Client: The target is a rhodanese-like domain-containing protein from Ruoffia.

Target sequence: MHKNIDITSFYQKANSESLIILDVRDTDEYEMGHVPNAINIPLDSLPKHTLALNEDETYYIICKTGKRAEKACHFLSEHGFKAICVEDGTQNWPGQLEHSNDFTVLL

Starting nanobody, numbered sequentially along the chain: EVQLVESGGGLVQTGDSLRLSCAASGSIFGIIAAAWFRQAPGKQRELVARVWITGNEYYADFAKVRFTISRDTAKQTVYLQMSSLRPEDTAVYYCAVFTTPPDYWGQGTQVTVSS

Predicted structure:
């Protein structure tokens, strides 16, 4: 089973701690604006990326409205990962959003 | 076609150090994370260390004190510094780069630690 966190509590926690934030929206949505420090792993691609994850880490899962994040958290919990579903998603993020550099990726 | 090339493996003795390198042959876009895995004969491949593109690092319990993952972005290279090596560290070590499109894997470099 996975846990939930409301967007206001998530915002405060993200500003005080180093969190691992997974944004499960499509890449074009992510590039147009995302929560600072979020990493994009689209929901449909998530099963392909479980090797990058670890059961000892806690992942905060966000999308636009919370619906895709709930699906991702269910999948992750079924596979033994610690996932916290962010309610309300990026549409209600109270801070500024980051925009990714679409063409610049450094190893 | 981008390829990952590992180097730095070899035969060493207990207590020795090794530095593994993983260089990309070209530009990789959409990077989520870079990681080192290892696989000993007859065992499942296991995560050794991973760094998220944001800089957050993870180490397996056996690696937390003795191994360090690092990156040189100018050289497009990921490193694994291994110290205080033990015979149980004997394995093929693989570099991986996870992206939104495909994942990239190296062919592996053998590390053998004799007693």
């Amino acid at each position: 089973m996975h846990k939930n966190i409301d967007i206001t509590s998530f915002y405060q926690k993200a500003n005080s701690e180093s969190l691992i934030i997974l944004d499960v929206r499509d890449t074009d949505e992510y590039e147009m604006g995302h929560v600072p420090n979020a990493i994009n792993i689209p929901l449909d691609s998530l099963p392909k990326h479980t090797l990058a994850l670890n059961e000892d880490e806690t992942y905060y899962i966000i999308c636009k409205t919370g619906k895709r994040a709930e699906k991702a958290c269910h999948f992750l919990s079924e596979h033994g990962f610690k996932a916290i579903c962010v309610e309300d998603g990026t549409q209600n993020w109270p801070g500024q959003l980051e925009h990714s550099n679409d063409f610049t990726v450094l190893l | 076609e981008v390829q990952l090339v590992e180097s730095g493996g070899g035969l060493v003795q207990t207590g020795d150090s090794l530095r593994l390198s993983c260089a990309a042959s070209g530009s990789i876009f959409g990077i989520i994370a870079a990681a080192w895995f290892r696989q000993a004969p007859g065992k499942q491949r296991e995560l050794v260390a991973r760094v998220w593109i944001t800089g957050n690092e993870y180490y397996a319990d056996f690696a937390k004190v003795r191994f360090t993952i690092s990156r040189d972005t100018a050289k497009q290279t990921v490193y694994l510094q291994m110290s205080s090596l033990r015979p149980e560290d004997t394995a093929v070590y693989y570099c991986a780069v996870f992206t939104t499109p495909p994942d990239y894997w190296g062919q592996g470099t053998q590390v053998t630690v004799s007693s």

Consultant: All structures and changes in binding here are predictions, not measurements.

Client: Suppose I introduce I31E/I32T/R50L/N56I. What happens to binding?

Consultant: Predicted binding falls sharply, and the mutant has no reliable pose. In the starting nanobody, Ile31 lies against target Val105 and Leu107, Ile32 against Ile39, Ile41 and His49, and Asn56 against Ile20. Binder Arg50 forms a salt bridge with target Glu57. Making two hydrophobic contacts polar and removing that charge could each hurt.

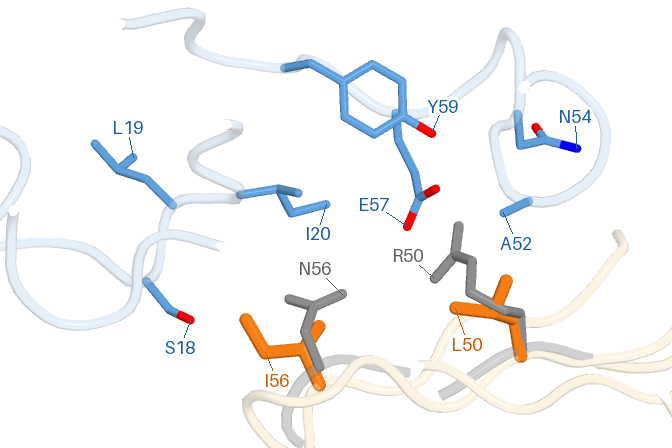
R50L and N56I overlaid on the earlier pose near target Ile20 and Glu57, with old side chains gray, new ones orange and target residues blue. Dashes in these pictures mark polar contacts in a single prediction; the description keeps to bonds found in a majority of the models.

Client: True or false: relative to the working design, still the starting sequence, Y58K would favor binding.

Consultant: False; it is predicted to disfavor binding strongly. Tyr58, in the binder's CDR2, hydrogen-bonds to target Asn54 and rests against Asn54 and Glu57. Lysine keeps touching Asn54 and gains a salt bridge with target Asp56, but that apparently cannot replace the ring's broad contact and hydrogen bond.

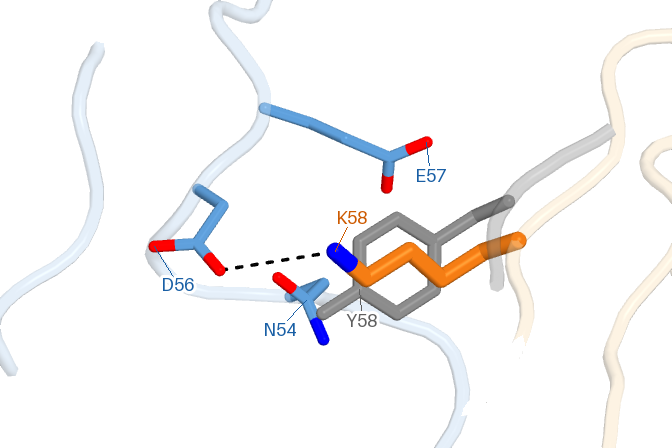
Y58K beside target Asn54, Asp56 and Glu57.

Client: Briefly: R50F/I53W/Y58R/T99N and binding?

Consultant: Much impaired in the prediction, with no dependable placement. The binder gives up Arg50's charge and Tyr58's ring together, while a bulky tryptophan replaces Ile53, which only grazes target Ile39 and Leu106. Binder Thr99 bonds to target His49 through its backbone, so its side chain may matter less.

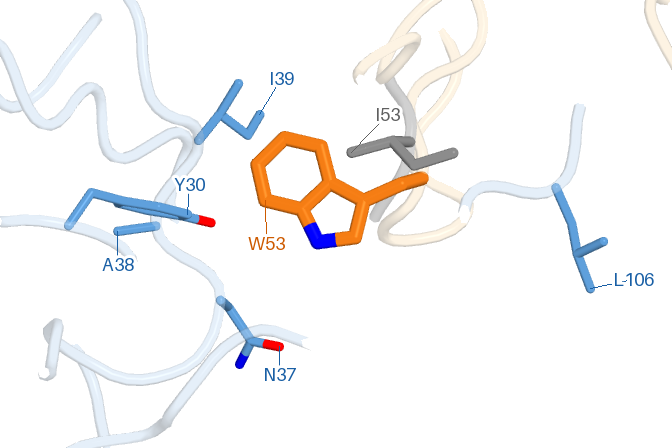
I53W overlaid on the earlier pose near target Ile39 and Leu106.

Client: What is the expected affinity change for Y58W/T100S?

Consultant: None to speak of, so the working design stays. Binder Trp58 covers target Asn54, Asp56 and Glu57 and hydrogen-bonds to Asp56, suggesting that another aromatic ring can serve here. In CDR3, Ser100 trades threonine's contact with target Pro42 for a hydrogen bond to the Asn40 backbone.

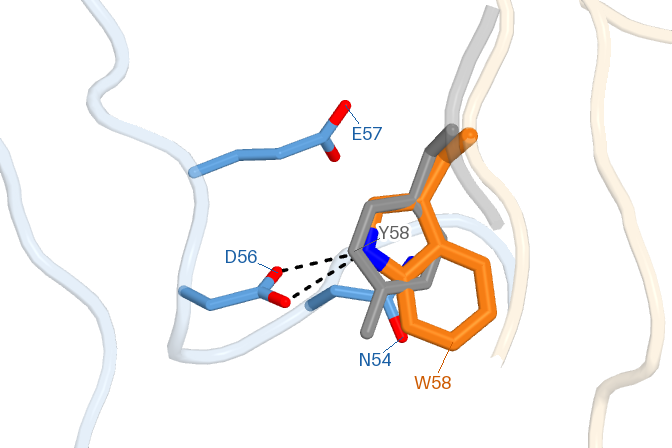
Y58W beside target Asn54, Asp56 and Glu57.

Client: If I make I31W/I53W/Y58T/F98V, what happens to binding?

Consultant: It drops steeply in the model, and no convincing complex emerges. Two tryptophans may crowd the target's Val105 to Leu107 stretch. Meanwhile the binder loses the ring at 58 and that of Phe98, which lies against target Leu51 and Ala52. The blame cannot be apportioned.

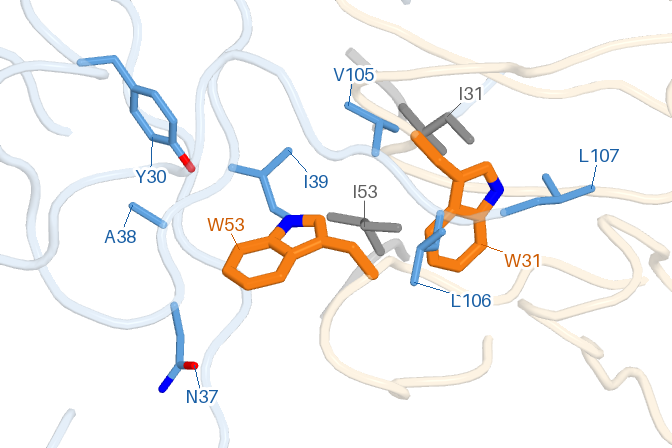
I53W and I31W overlaid on the earlier pose near target Ile39, Val105, Leu106 and Leu107.

Client: True or false: I28V/G30M/R50P/D103N would favor binding.

Consultant: False; predicted binding is far weaker, and the pose is uncertain. Binder Ile28, Gly30 and Asp103 have little or no target contact to lose. R50P is the likeliest culprit, since proline cannot pair with target Glu57 and may distort the binder's strand.

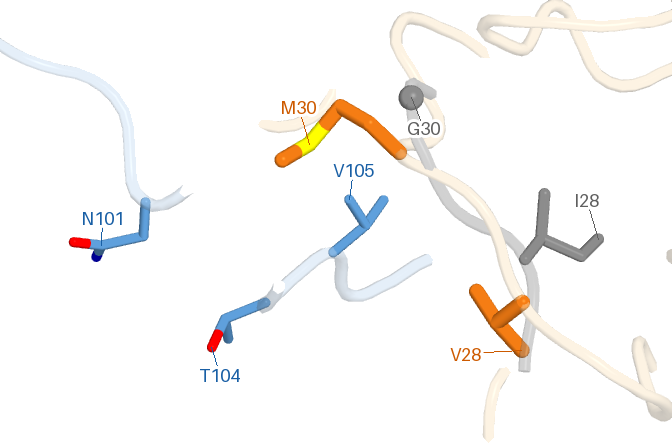
G30M and I28V overlaid on the earlier pose near target Thr104 and Val105.

Client: Briefly: F29L/G30M and binding?

Consultant: No real effect is predicted, and neither is kept. In CDR1, leucine meets target Phe103 as phenylalanine does, and Met30 reaches target Thr27 where glycine has no steady contact. Binder Asn56 loses touch with target Ile20, perhaps offsetting that gain.

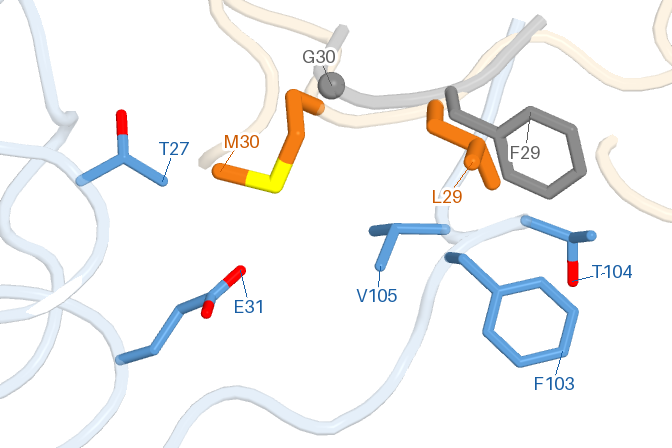
F29L and G30M near target Thr27 and Phe103.

Client: What affinity change is expected for I31V/P102G?

Consultant: An increase, and this mutant becomes the working design. The smaller binder Val31 contacts target Leu106 instead of Val105 and Leu107. Position 102 in CDR3 has no steady contact either way, though glycine may relax the loop. Binder Asp61 also moves away from target Asp56, possibly easing repulsion. Neither mutation can be credited alone.

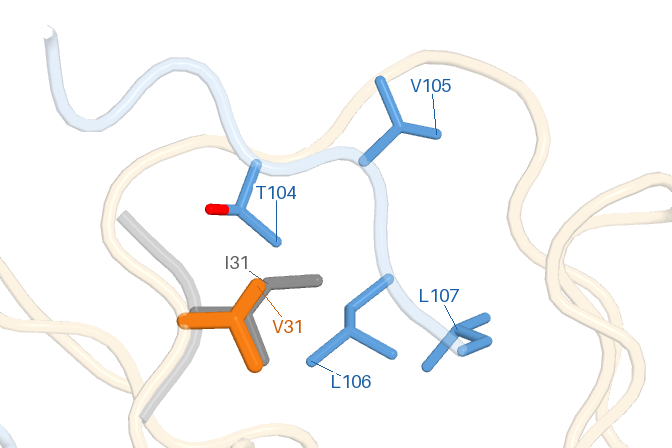
I31V beside target Val105, Leu106 and Leu107.

Client: Say I add A34M/I53L. What happens to binding?

Consultant: Predicted binding decreases, so both are dropped. Binder Met34 presses against target Leu107, which alanine only brushes. But Ile53 sits against target Leu106 in the working design, and leucine loses that contact, merely skimming Ile39 and Val105. Shape may matter here as much as hydrophobicity.

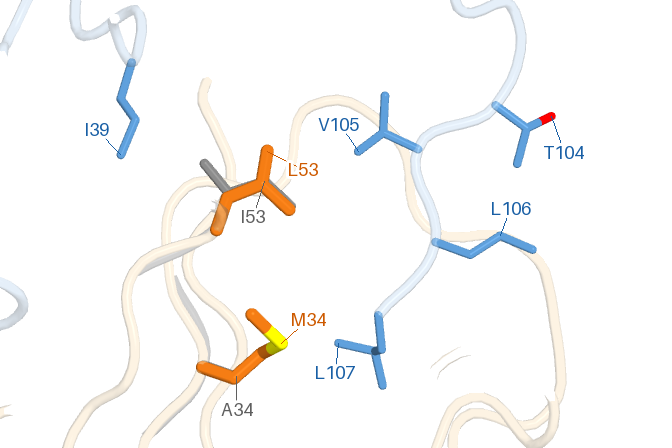
I53L and A34M near target Ile39, Leu106 and Leu107.

Client: True or false: relative to the working design, I32L would favor binding.

Consultant: False; modelled binding is essentially unaffected, and isoleucine stays. Leucine meets the same target residues, Ile39, Ile41 and His49, so this largely hydrophobic patch seems to accept either shape. Elsewhere, binder Pro101 gains a backbone hydrogen bond to target Lys48, while Val31 loses its contact with Leu106.

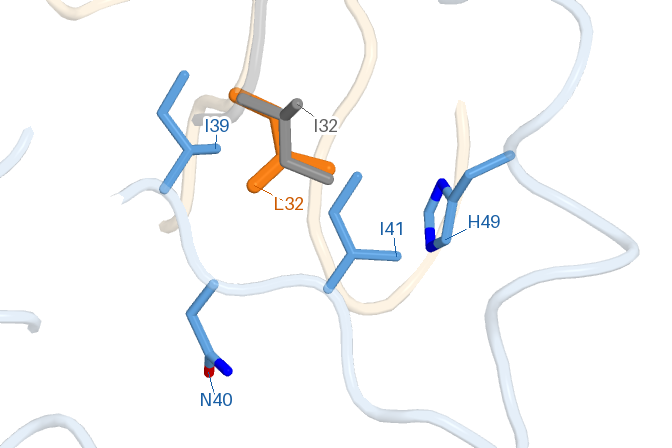
I32L beside target Ile39, Ile41 and His49.

Client: Briefly: R50S/E57L and binding?

Consultant: Severely impaired, by prediction, with no trustworthy pose. The binder's own Glu57 has no steady target contact, so suspicion falls on losing Arg50. Serine is uncharged and probably too short to replace either the salt bridge to target Glu57 or the hydrogen bond to the Ala52 backbone.

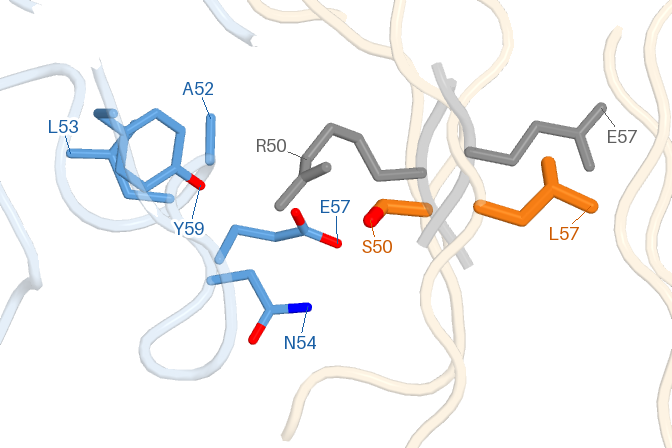
R50S and E57L near target Ala52 and Glu57.

Client: What is the expected affinity change for S27L/R50H/Y58W/T99N?

Consultant: A decrease. Binder His50 hydrogen-bonds to target Glu57, but the salt bridge and the bond to Ala52 are gone, which plausibly explains the loss. The other mutations alter less: binder Leu27 still only grazes target Val105, Trp58 covers the same patch as tyrosine, and Asn99 keeps the backbone bond to His49.

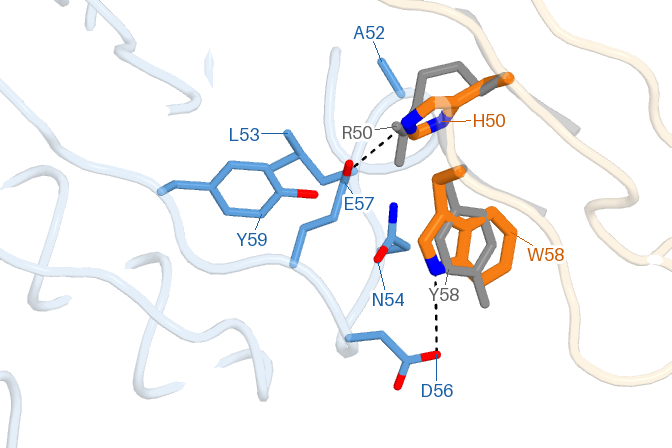
Y58W and R50H near target Ala52, Asn54, Asp56 and Glu57.

Client: And if I introduce W52F, what happens to binding?

Consultant: Predicted binding increases, and the mutation joins the working design. Phe52, in CDR2, keeps tryptophan's contacts with target Ile20, Ile39, Leu53 and Tyr59, giving up only Ala52. Binder Arg50 now rests against Ala52 instead of hydrogen-bonding to it, and Tyr58 loses its bond to target Asn54. The smaller ring may simply fit this hydrophobic pocket better.

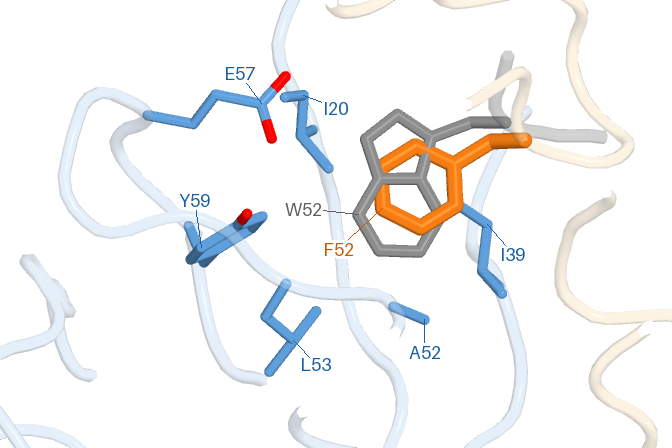
W52F among target Ile20, Ile39, Leu53 and Tyr59.

Client: True or false: G30N/T54N/N56Q/T100V would favor binding.

Consultant: True in the prediction, and all four are carried forward. Binder Asn54 hydrogen-bonds to the backbone of target Asn37 while still touching Ile39. The longer Gln56 keeps its contact with target Ile20 and adds hydrogen bonds to Ser18 and the Leu19 backbone. Binder Val100 retains threonine's contacts with Pro42 and His49, and Asn30 only brushes the target. The new CDR2 hydrogen bonds are a plausible cause, though no mutation is isolated.

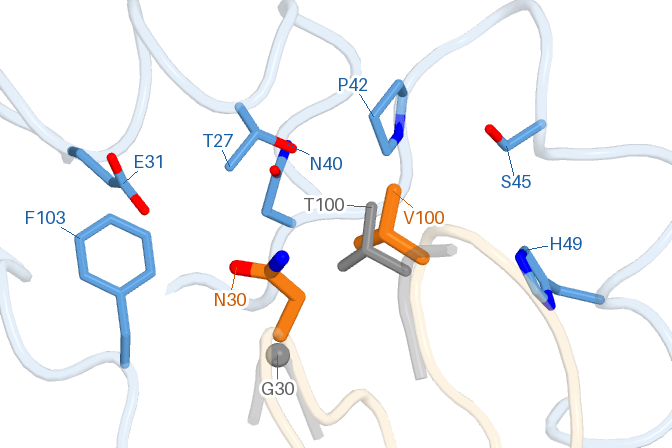
T100V and G30N near target Thr27, Glu31, Pro42, His49 and Phe103.

Client: Briefly: F29L/R50Y/N54D/P101D and binding?

Consultant: Greatly impaired in the model, which finds no settled pose. Tyrosine cannot reproduce binder Arg50's salt bridge. Aspartate at binder 54 cannot donate the side-chain hydrogen bond that asparagine can offer the target Asn37 backbone. The mutant also alters Phe29, against target Phe103 and Thr104, and Pro101, whose backbone bonds to Lys48.

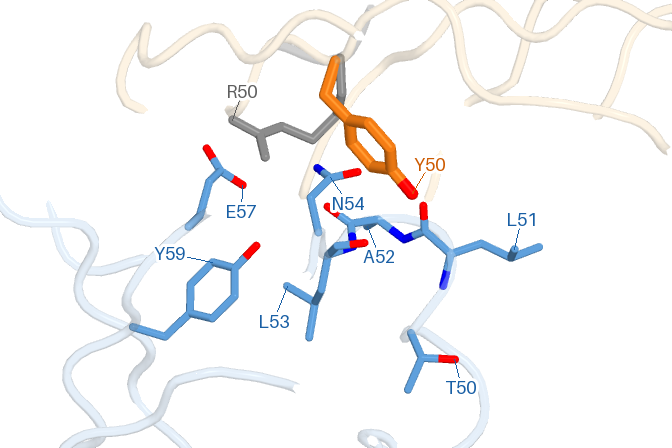
R50Y overlaid on the earlier pose near target Ala52 and Glu57.

Client: What affinity change is expected for F52Q?

Consultant: A large decrease, with no credible pose from just this one mutation. Binder Phe52 nestles among target Ile20, Ile39, Leu53 and Tyr59. Glutamine would probably leave that pocket underfilled and bury a polar amide with few partners.

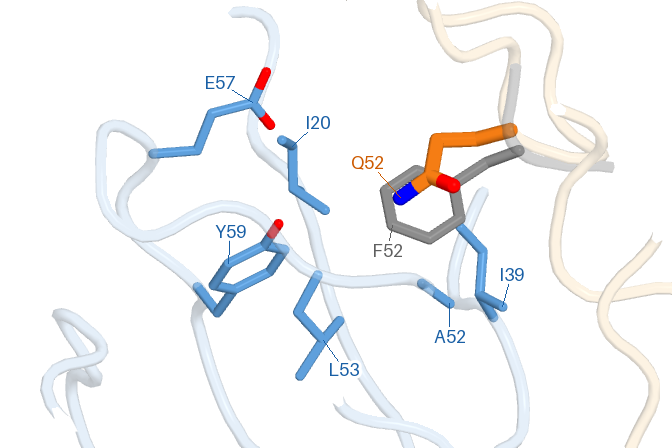
F52Q beside target Ile20, Ile39, Leu53 and Tyr59.

Client: Suppose I make R50Y/F52L/Y58E/V100G. What happens to binding?

Consultant: Predicted binding falls a long way, and the binder cannot be placed reliably. It loses the salt bridge at 50, the rings at 52 and 58, and the side chain against target Pro42. Glu58 would also face the target's acidic Asp56 and Glu57. With so much changed, this says little about Leu52 itself.

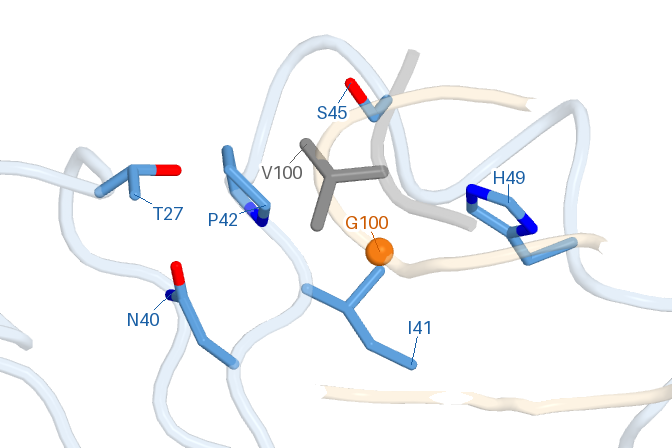
V100G near target Pro42 and His49.

Client: True or false: relative to the working design, I28V/Y58F would favor binding.

Consultant: False; predicted binding is about the same, so neither is adopted. Binder Phe58 loses the hydrogen bond to target Asp56 but still covers Asn54, Asp56 and Glu57, suggesting that the ring matters more than the hydroxyl. Binder Val28 gains a backbone hydrogen bond with target Val105, which could mask a small loss.

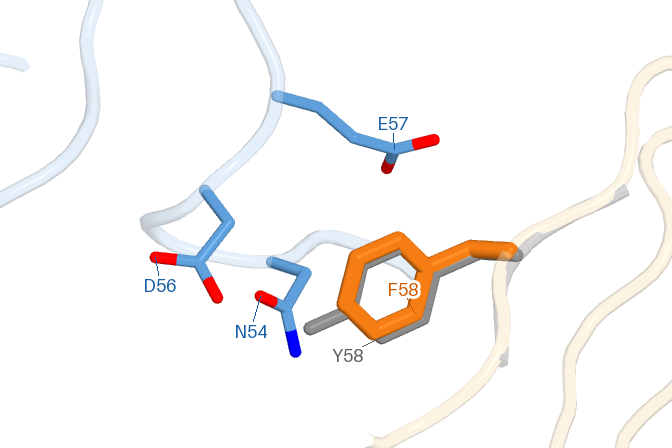
Y58F beside target Asn54, Asp56 and Glu57.

Client: Which design comes out best overall?

Consultant: The one carrying G30N/I31V/W52F/T54N/N56Q/T100V/P102G. It is predicted to bind far better than the starting nanobody, with a confidently modelled interface.

Final sequence: EVQLVESGGGLVQTGDSLRLSCAASGSIFNVIAAAWFRQAPGKQRELVARVFINGQEYYADFAKVRFTISRDTAKQTVYLQMSSLRPEDTAVYYCAVFTVPGDYWGQGTQVTVSS

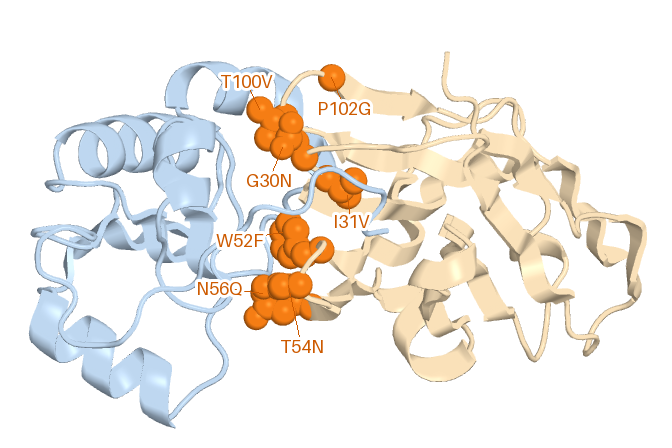
The whole final complex, with the target pale blue, the binder pale orange and side chains that differ from the start as orange spheres.

Client: What does this target want from a binder?

Consultant: The predictions favor a CDR2 with an aromatic ring at 52 for the pocket of target Ile20, Ile39, Leu53 and Tyr59, phenylalanine doing better than tryptophan. They favor another ring at 58, over target Asn54, Asp56 and Glu57, where tyrosine, phenylalanine and tryptophan all appear acceptable. Arginine at 50 pairs with target Glu57; every mutant replacing it fares worse, although each carries other mutations too. Amides at binder 54 and 56 supply hydrogen bonds at the pocket's rim.

Around that core, the models favor isoleucine or leucine at binder 32 against target Ile41 and His49, and hydrophobic residues at 29, 53 and 97 along the target's Phe103 to Leu107 tail. In CDR3, Phe98 covers target Leu51 and Ala52, Val100 meets Pro42, and the backbone from 99 to 101 bonds to His49 and Lys48.

The clearest things to avoid are glutamine in the pocket at 52 and lysine in place of the ring at 58, even though it gains a salt bridge. Removing Arg50 also looks costly, and tryptophan at 53 is suspect, though it appears only alongside other disruptive changes.